Designing a minibinder against small ubiquitin-related modifier 1

The binder covers a mixed surface of helix, strand and loop on small ubiquitin-related modifier 1 (isoform X1) from Eurytemora carolleeae, where aromatic side chains lie among polar and charged ones. All structures and effects here come from computation, not from experiment.

Target: METLTLTLRMFENNTSLSFSIGKYDQLFPVFENYSKSLNLNMNALYYKFDGQLIYPYMTPNQLDMETGDIIDVSMSKSCGTGKRDRSSSPPESGLKR

Starting binder, 90 residues: SELSEEEIEEIFEELFYEALKKIKKYGNIDGLKFTREGEDYTAEAVLFRYKGEIYVELYIEEADGEGQAFIYPVEEDMTEEELDEYLANL

Predicted structure:
């Protein structure tokens, strides 16, 4: 499989990390690993490429990405937690009844 | 920001409810996206699968560029009661 190296960069704290991914693989684990490296869950961050919001299901092939491309990472706005004390993470298996 | 906390929650709930209706209607929902625009914001929801589980990602961006996102795993076969309860706990 073809692989490429992408850089995830957050301008606000001047951090960059690089990840290897298959061209046809979903970005989900890259986003997951990046959020872990910042000690945050996935709901704390969102991602843009070429000024467009991108989602974990997307692949480098769908986005026409190449090695050396940069994904811009942003902190999700802190809001709406005054009534509950909960981290902004999805329940891993908690939606199954 | 121009949107209150309550307005943001309402938008998320509406998008989430629409997303779950589409899950019930369609079996293959990867990348299914729908959007909503207001005067001071854009919002979108995307459905996708990862490792056999369905996820909904909700995103609101206000006119000043401030973004907020949530991603939730969901069940393909939720009843209407389960759906209503789930939406009440967002």
């Amino acid at each position: 499989m073809e692989t490429l190296t992408l850089t995830l960069r957050m301008f606000e704290n001047n951090t960059s990390l690089s990840f290897s991914i298959g061209k046809y693989d979903q970005l989900f684990p890259v986003f997951e690993n990046y959020s872990k490296s910042l000690n945050l869950n996935m709901n704390a961050l969102y991602y843009k490429f070429d000024g467009q919001l991108i989602y974990p299901y997307m692949t480098p092939n769908q986005l026409d990405m190449e090695t050396g491309d940069i994904i811009d990472v942003s902190m999700s706005k802190s809001c709406g937690t005054g009534k509950r004390d909960r981290s902004s993470s999805p329940p891993e298996s908690g939606l199954k009844r | 920001s121009e949107l209150s906390e309550e307005e943001i929650e309402e938008i998320f709930e509406e998008l989430f409810y629409e997303a779950l209706k589409k899950i019930k209607k369609y079996g293959n929902i990867d990348g299914l996206k729908f959007t909503r625009e207001g005067e001071d914001y854009t919002a979108e929801a995307v459905l996708f699968r990862y490792k056999g589980e369905i996820y909904v990602e909700l995103y609101i961006e206000e006119a000043d560029g401030e973004g907020q996102a949530f991603i939730y795993p969901v069940e393909e076969d939720m009843t209407e009661e389960e759906l209503d309860e789930y939406l009440a706990n967002l």

Mutations always refer to the binder. Each candidate is built on the best design so far and compared with it, beginning with the starting binder.

Do E66R and A69V improve, impair or maintain predicted binding? Result: They likely improve it, and both are kept. In strand 4, V69 retains alanine's backbone hydrogen bond to target S76 and adds packing against target N43 and Y46 as the binder shifts. R66 leaves target K77 and only grazes target Y46. Valine's extra bulk is a plausible benefit, though it is not tested alone.

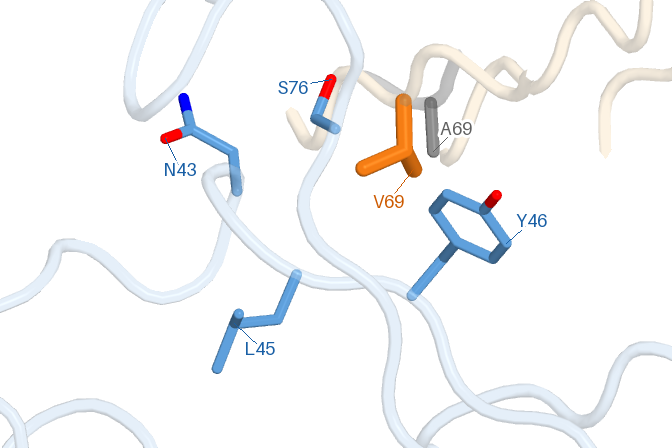
A69V beside target N43, L45, Y46 and S76, with the old side chain gray, the new one orange and target residues blue. These views use one predicted model apiece and draw its polar contacts as dashes; only those that persist from model to model count as bonds in the text.

With Y55T and G67K, would the modelled complex be more or less stable? Result: Far less stable. Binder Y55 in strand 3 had rested on target F28, and G67 in strand 4 had hydrogen-bonded through its backbone to target Y46 and K77. No reliable arrangement emerges for this candidate, so its contacts are unknown.

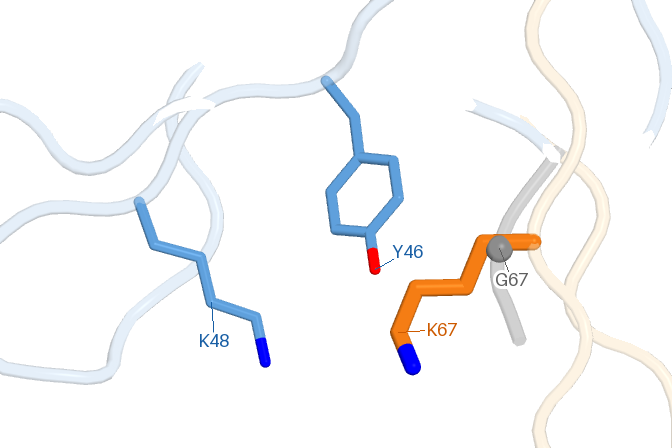
G67K beside target Y46 and K48.

Claim: F12A with R49K makes a better predicted binder. Agree or disagree? Result: Disagree; it is about equal, and is not adopted. Helix 1 loses only F12's faint contact with target R86, which gains a salt bridge to binder E9. In strand 2, K49 preserves the hydrogen bond to target Q26, a backbone interaction that need not depend on arginine.

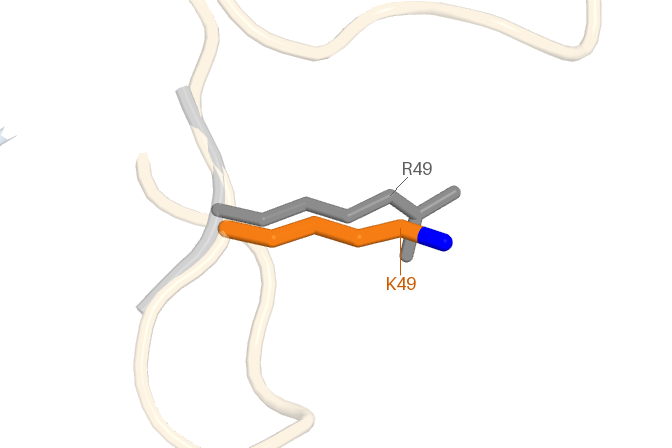
R49K, with no target residue near enough to be drawn.

Estimate how E61D and I71L affect binding. Result: They likely impair it. In strand 3, the shorter D61 loses glutamate's salt bridge to target K48, perhaps for lack of reach. In strand 4, L71 still meets target M42 and adds a backbone hydrogen bond to target N43, but the pair is dropped.

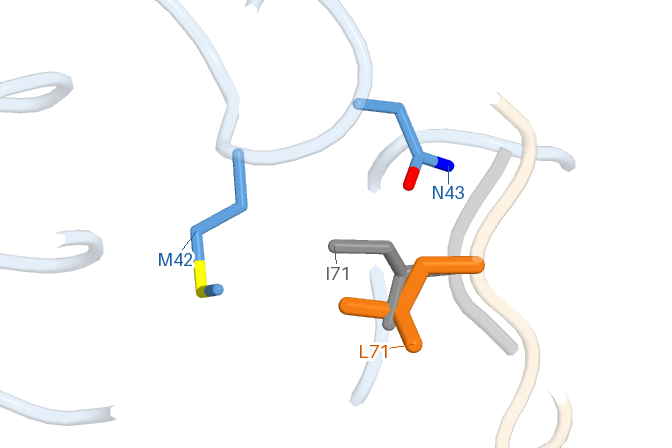
I71L beside target M42 and N43.

Would G67L and Y86Q make the modelled complex more or less stable? Result: Less stable. The mutations replace the glycine bonded to target Y46 and K77 and a helix 2 tyrosine that lay against target L95. The binder cannot be placed with confidence, leaving the cause uncertain.

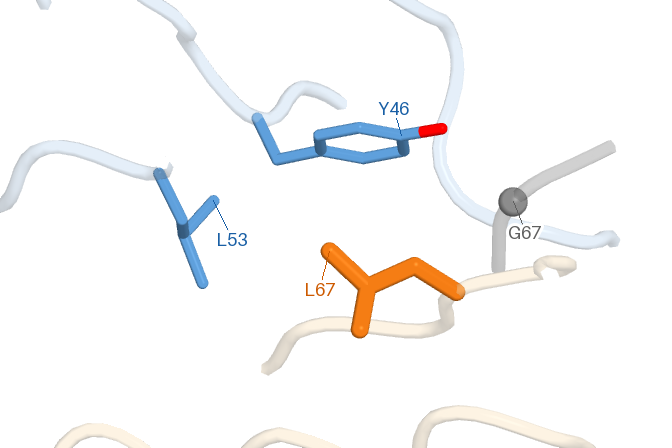
G67L beside target Y46 and L53.

Claim: E53L with I71M is predicted to bind better. Agree or disagree? Result: Agree, and both carry forward. Binder position 53 in strand 3 has no lasting target contact either way. Isoleucine 71 lay against target M42; the longer, flexible methionine also reaches target F28, which may explain the gain, and its backbone bonds to target N43. The binder resettles, bringing R66 against target K77 and E75 against target L95.

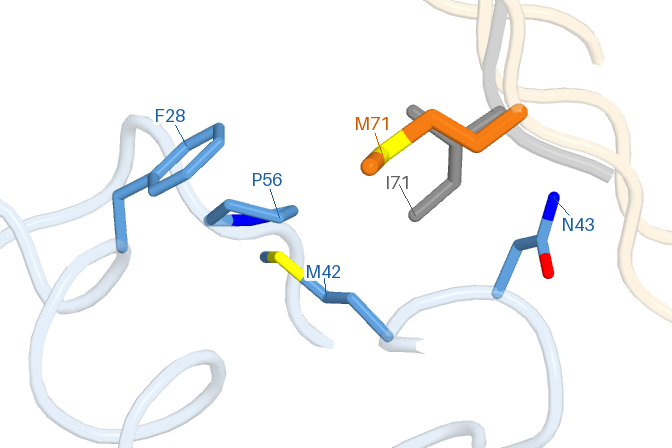
I71M beside target F28, M42, N43 and P56.

Do E5R, K33P and L90Q improve, impair or maintain predicted binding? Result: They likely impair it greatly. R5 in helix 1 newly meets target K83, and the terminal Q90 brushes target R86. P33 loses lysine's slight contact with target Y55, and binder E75 leaves target L95. These small changes explain little, though proline, lacking a backbone NH, may disturb strand 1.

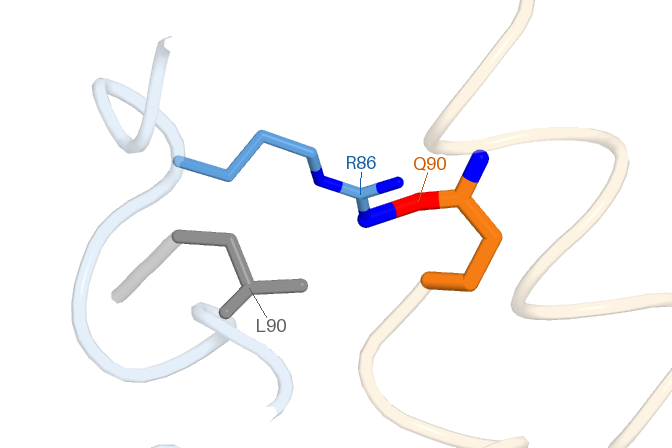
L90Q beside target R86, with the old binder overlaid on the new position.

With L53R and G67I, would the modelled complex be more or less stable? Result: Far less stable. Binder R53, like the leucine, stays off the target. I67 keeps the backbone bond to target K77 and trades its hydrogen bond to target Y46 for packing. As the binder moves, E44 and E57 leave target Y55, binder Y59 meets it, and E61 loses target K48. Neither mutation can be blamed alone.

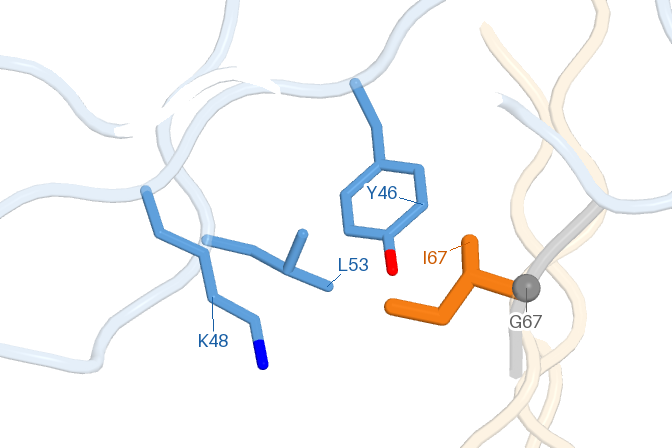
G67I beside target Y46, K48 and L53.

Claim: Y55H with E75D is predicted to bind better. Agree or disagree? Result: Disagree; it is far worse. Binder H55 still touches target F28, but with a smaller, more polar ring. The shorter D75 in a loop loses target L95, as does binder Y86, so reduced nonpolar contact at both sites may contribute.

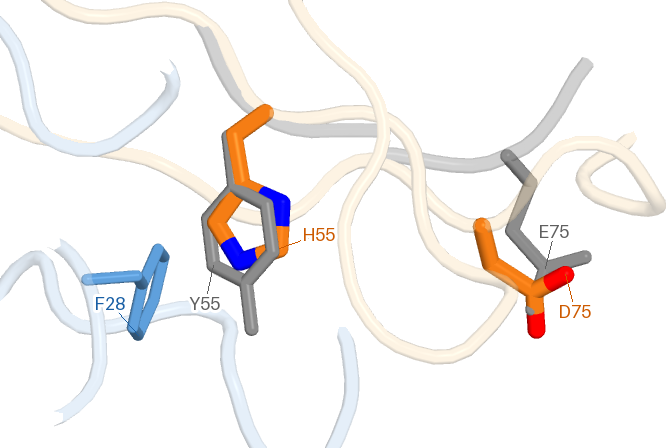
E75D and Y55H, with target F28 drawn and the old binder overlaid on the new position.

Estimate how F48W and Y72F affect binding. Result: They likely impair it. In strand 2, W48 retains target P56 and Y57 but loses target F28, suggesting that the larger ring fits less well. In strand 4, F72 loses tyrosine's contact with target S89. Binder R66 and E75 also slip off the target.

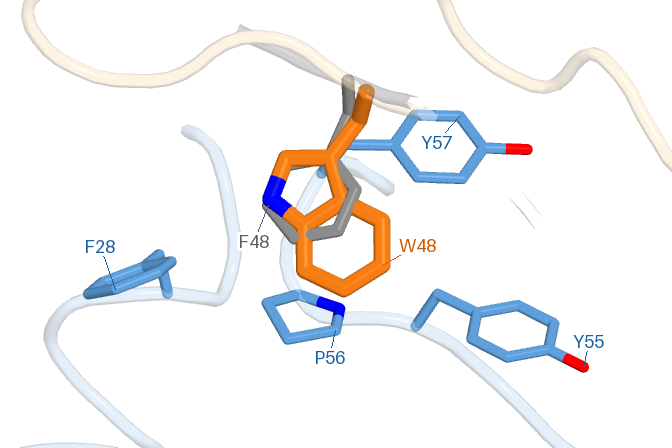
F48W beside target F28, Y55, P56 and Y57.

Would E44V, G67I and Q68Y make the modelled complex more or less stable? Result: More stable, and all three are kept. In strand 4, I67 packs against target Y46 and L53 while keeping its backbone bond to target K77. Y68 extends glutamine's contacts with target K77 and S78 to C79. In strand 2, V44 gives up target L53 and glutamate's hydrogen bond to target Y55, against which binder K33 and Y59 now lie. Binder E61 again loses target K48. G67I fared badly alongside L53R, so its value appears to depend on the accompanying mutations.

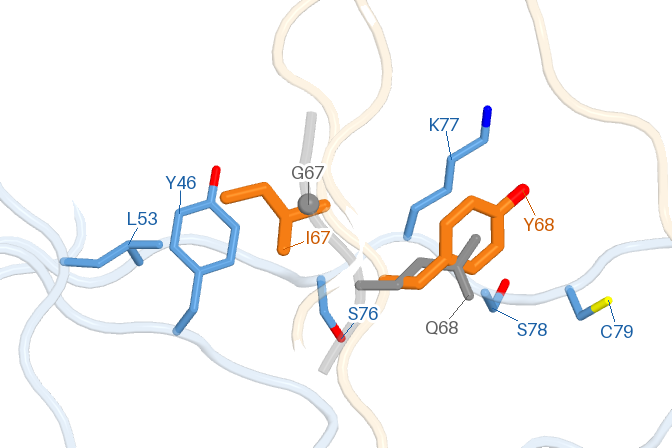
G67I and Q68Y beside target Y46, L53, S76, K77, S78 and C79.

Claim: Y50F with F70Y makes a better predicted binder. Agree or disagree? Result: Disagree; it is far worse. In strand 2, F50 keeps target F28 and P29 and adds Q26. In strand 4, Y70 abandons target R86 and only skims target N43 and C79. That loss may matter, but the contacts hardly explain so large a drop.

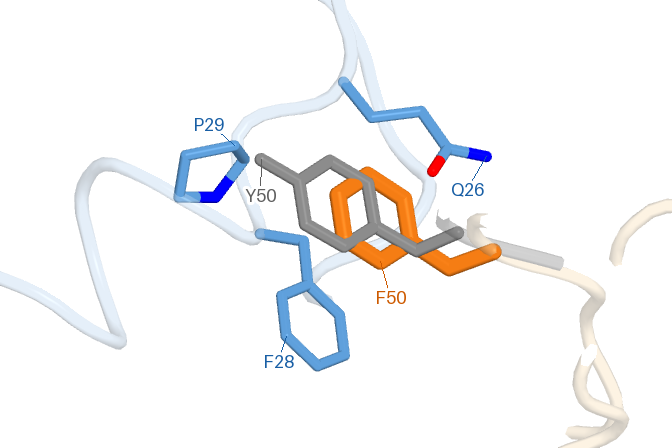
Y50F beside target Q26, F28 and P29.

Do E57K, F70Y and M71P improve, impair or maintain predicted binding? Result: They likely impair it. In strand 3, K57 stays on target P56 and adds a hydrogen bond to target N43. However, Y70 again loses target R86, and P71 loses target F28 and M42. A new salt bridge from binder E82 to target R86 apparently cannot offset the lost packing.

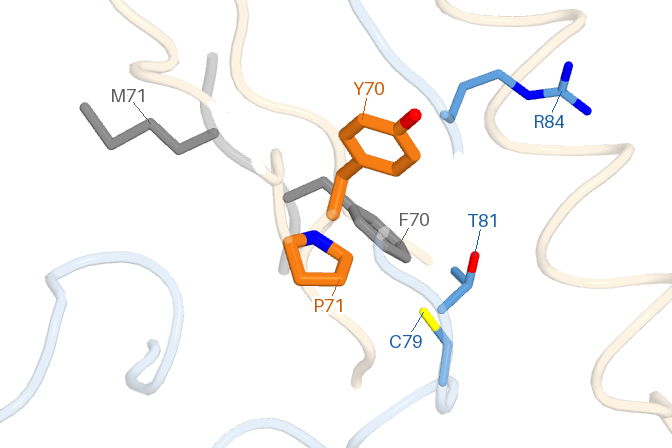
M71P and F70Y near target C79, T81 and R84, with the old binder overlaid on the new position.

With E62T, I67K and Y72R, would the modelled complex be more or less stable? Result: Far less stable. In strand 3, T62 loses the salt bridge to target K77. K67 keeps target Y46 but loses target L53 and puts positive charge near target K48, probably causing repulsion. R72 forfeits tyrosine's packing against target R86, P90 and P91. Each could contribute.

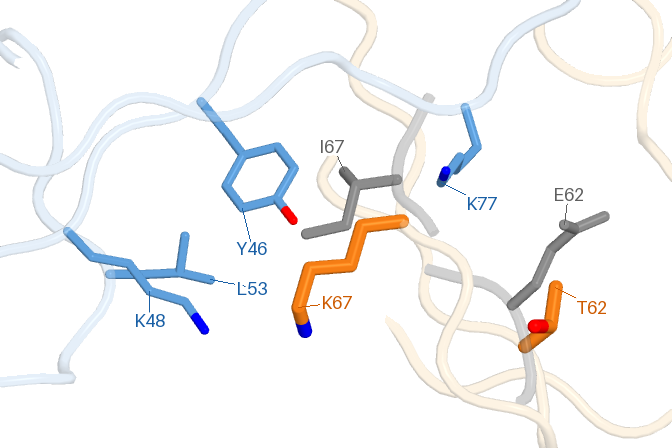
I67K and E62T beside target Y46, K48, L53 and K77.

Claim: Y55F with R66F is predicted to bind better. Agree or disagree? Result: Disagree; it is worse. Binder F55 still meets target F28, and F66 still meets target K77. The binder shifts and F70 loses target R86, but the mutated residues' own contacts offer no explanation.

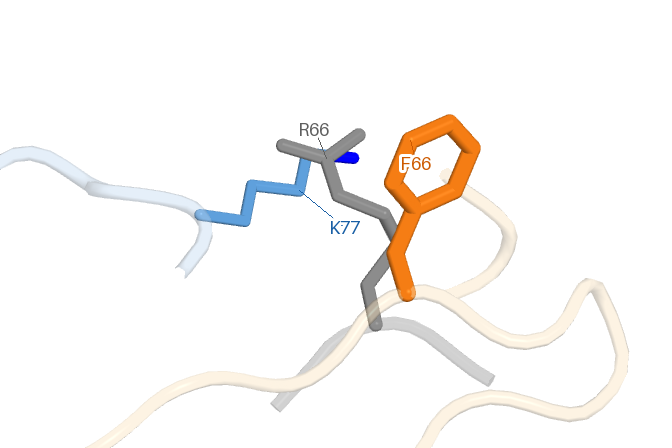
R66F beside target K77.

Estimate how K33Y and I67A affect binding. Result: They likely impair it greatly. Y33 loses lysine's contact with target Y55. A67 keeps target Y46 and the backbone bond to target K77 but seems too small to reach target L53. The displaced binder also loses E2's salt bridge to target K77 and R49's bond to target Q26.

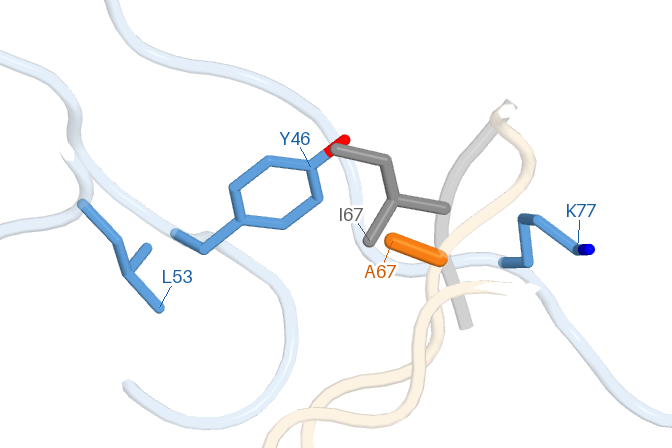
I67A beside target Y46, L53 and K77.

Would E5Y, V46Y and L90T make the modelled complex more or less stable? Result: Far less stable. Binder position 5 moves from target T81 to C79, and T90 loses leucine's contact with target P91. In strand 2, binder Y46 meets target Y55 and Y57 as valine did, though its bulk may force the accompanying shift. Binder E2, K33 and F70 lose their partners, target K77, Y55 and R86.

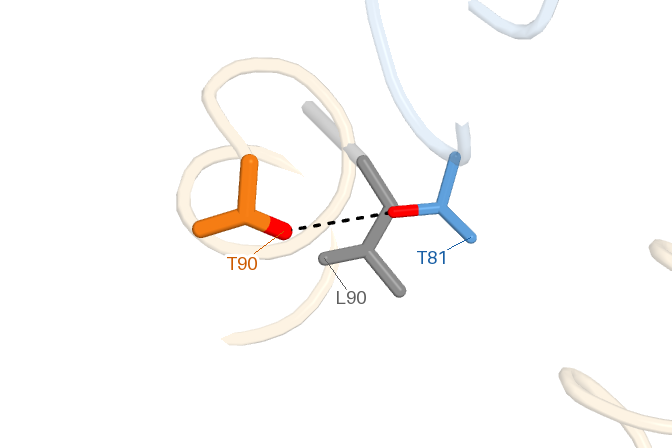
L90T beside target T81, with the old binder overlaid on the new position.

The best design overall combines E44V, E53L, R66 from E66R, G67I, Q68Y, A69V and I71M. It is predicted to bind far better than the start, with a confidently modelled interface.

Final binder: SELSEEEIEEIFEELFYEALKKIKKYGNIDGLKFTREGEDYTAVAVLFRYKGLIYVELYIEEADGRIYVFMYPVEEDMTEEELDEYLANL

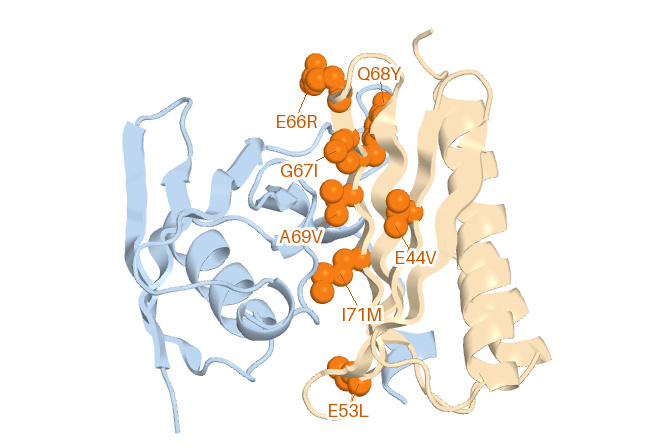
The final complex, with the target pale blue, the binder pale orange and side chains that differ from the start as orange spheres.

The predictions favor broad nonpolar and aromatic coverage of this target. Binder F48, Y50, Y55 and a flexible M71 gather around target F28, while a compact V46 meets target Y55 and Y57. Along strand 4, they favor a branched I67 against target Y46 and L53, in the company of V44 and Y68, and a small hydrophobic V69 against target N43 and S76. Aromatic F70 and Y72 cover target R86, with Y72 also reaching target P90 and P91. Target K77 takes a backbone bond from binder position 67 and salt bridges from the acidic E2 and E62. Binder E75, M78 and Y86 cover target L95.

The predictions disfavor candidates with lysine or alanine at binder position 67, proline at 33 or 71, larger rings at 46 or 48, tyrosine at 70, or any tested replacement for binder Y55. Because every mutation came with others, these preferences are inferences from combinations.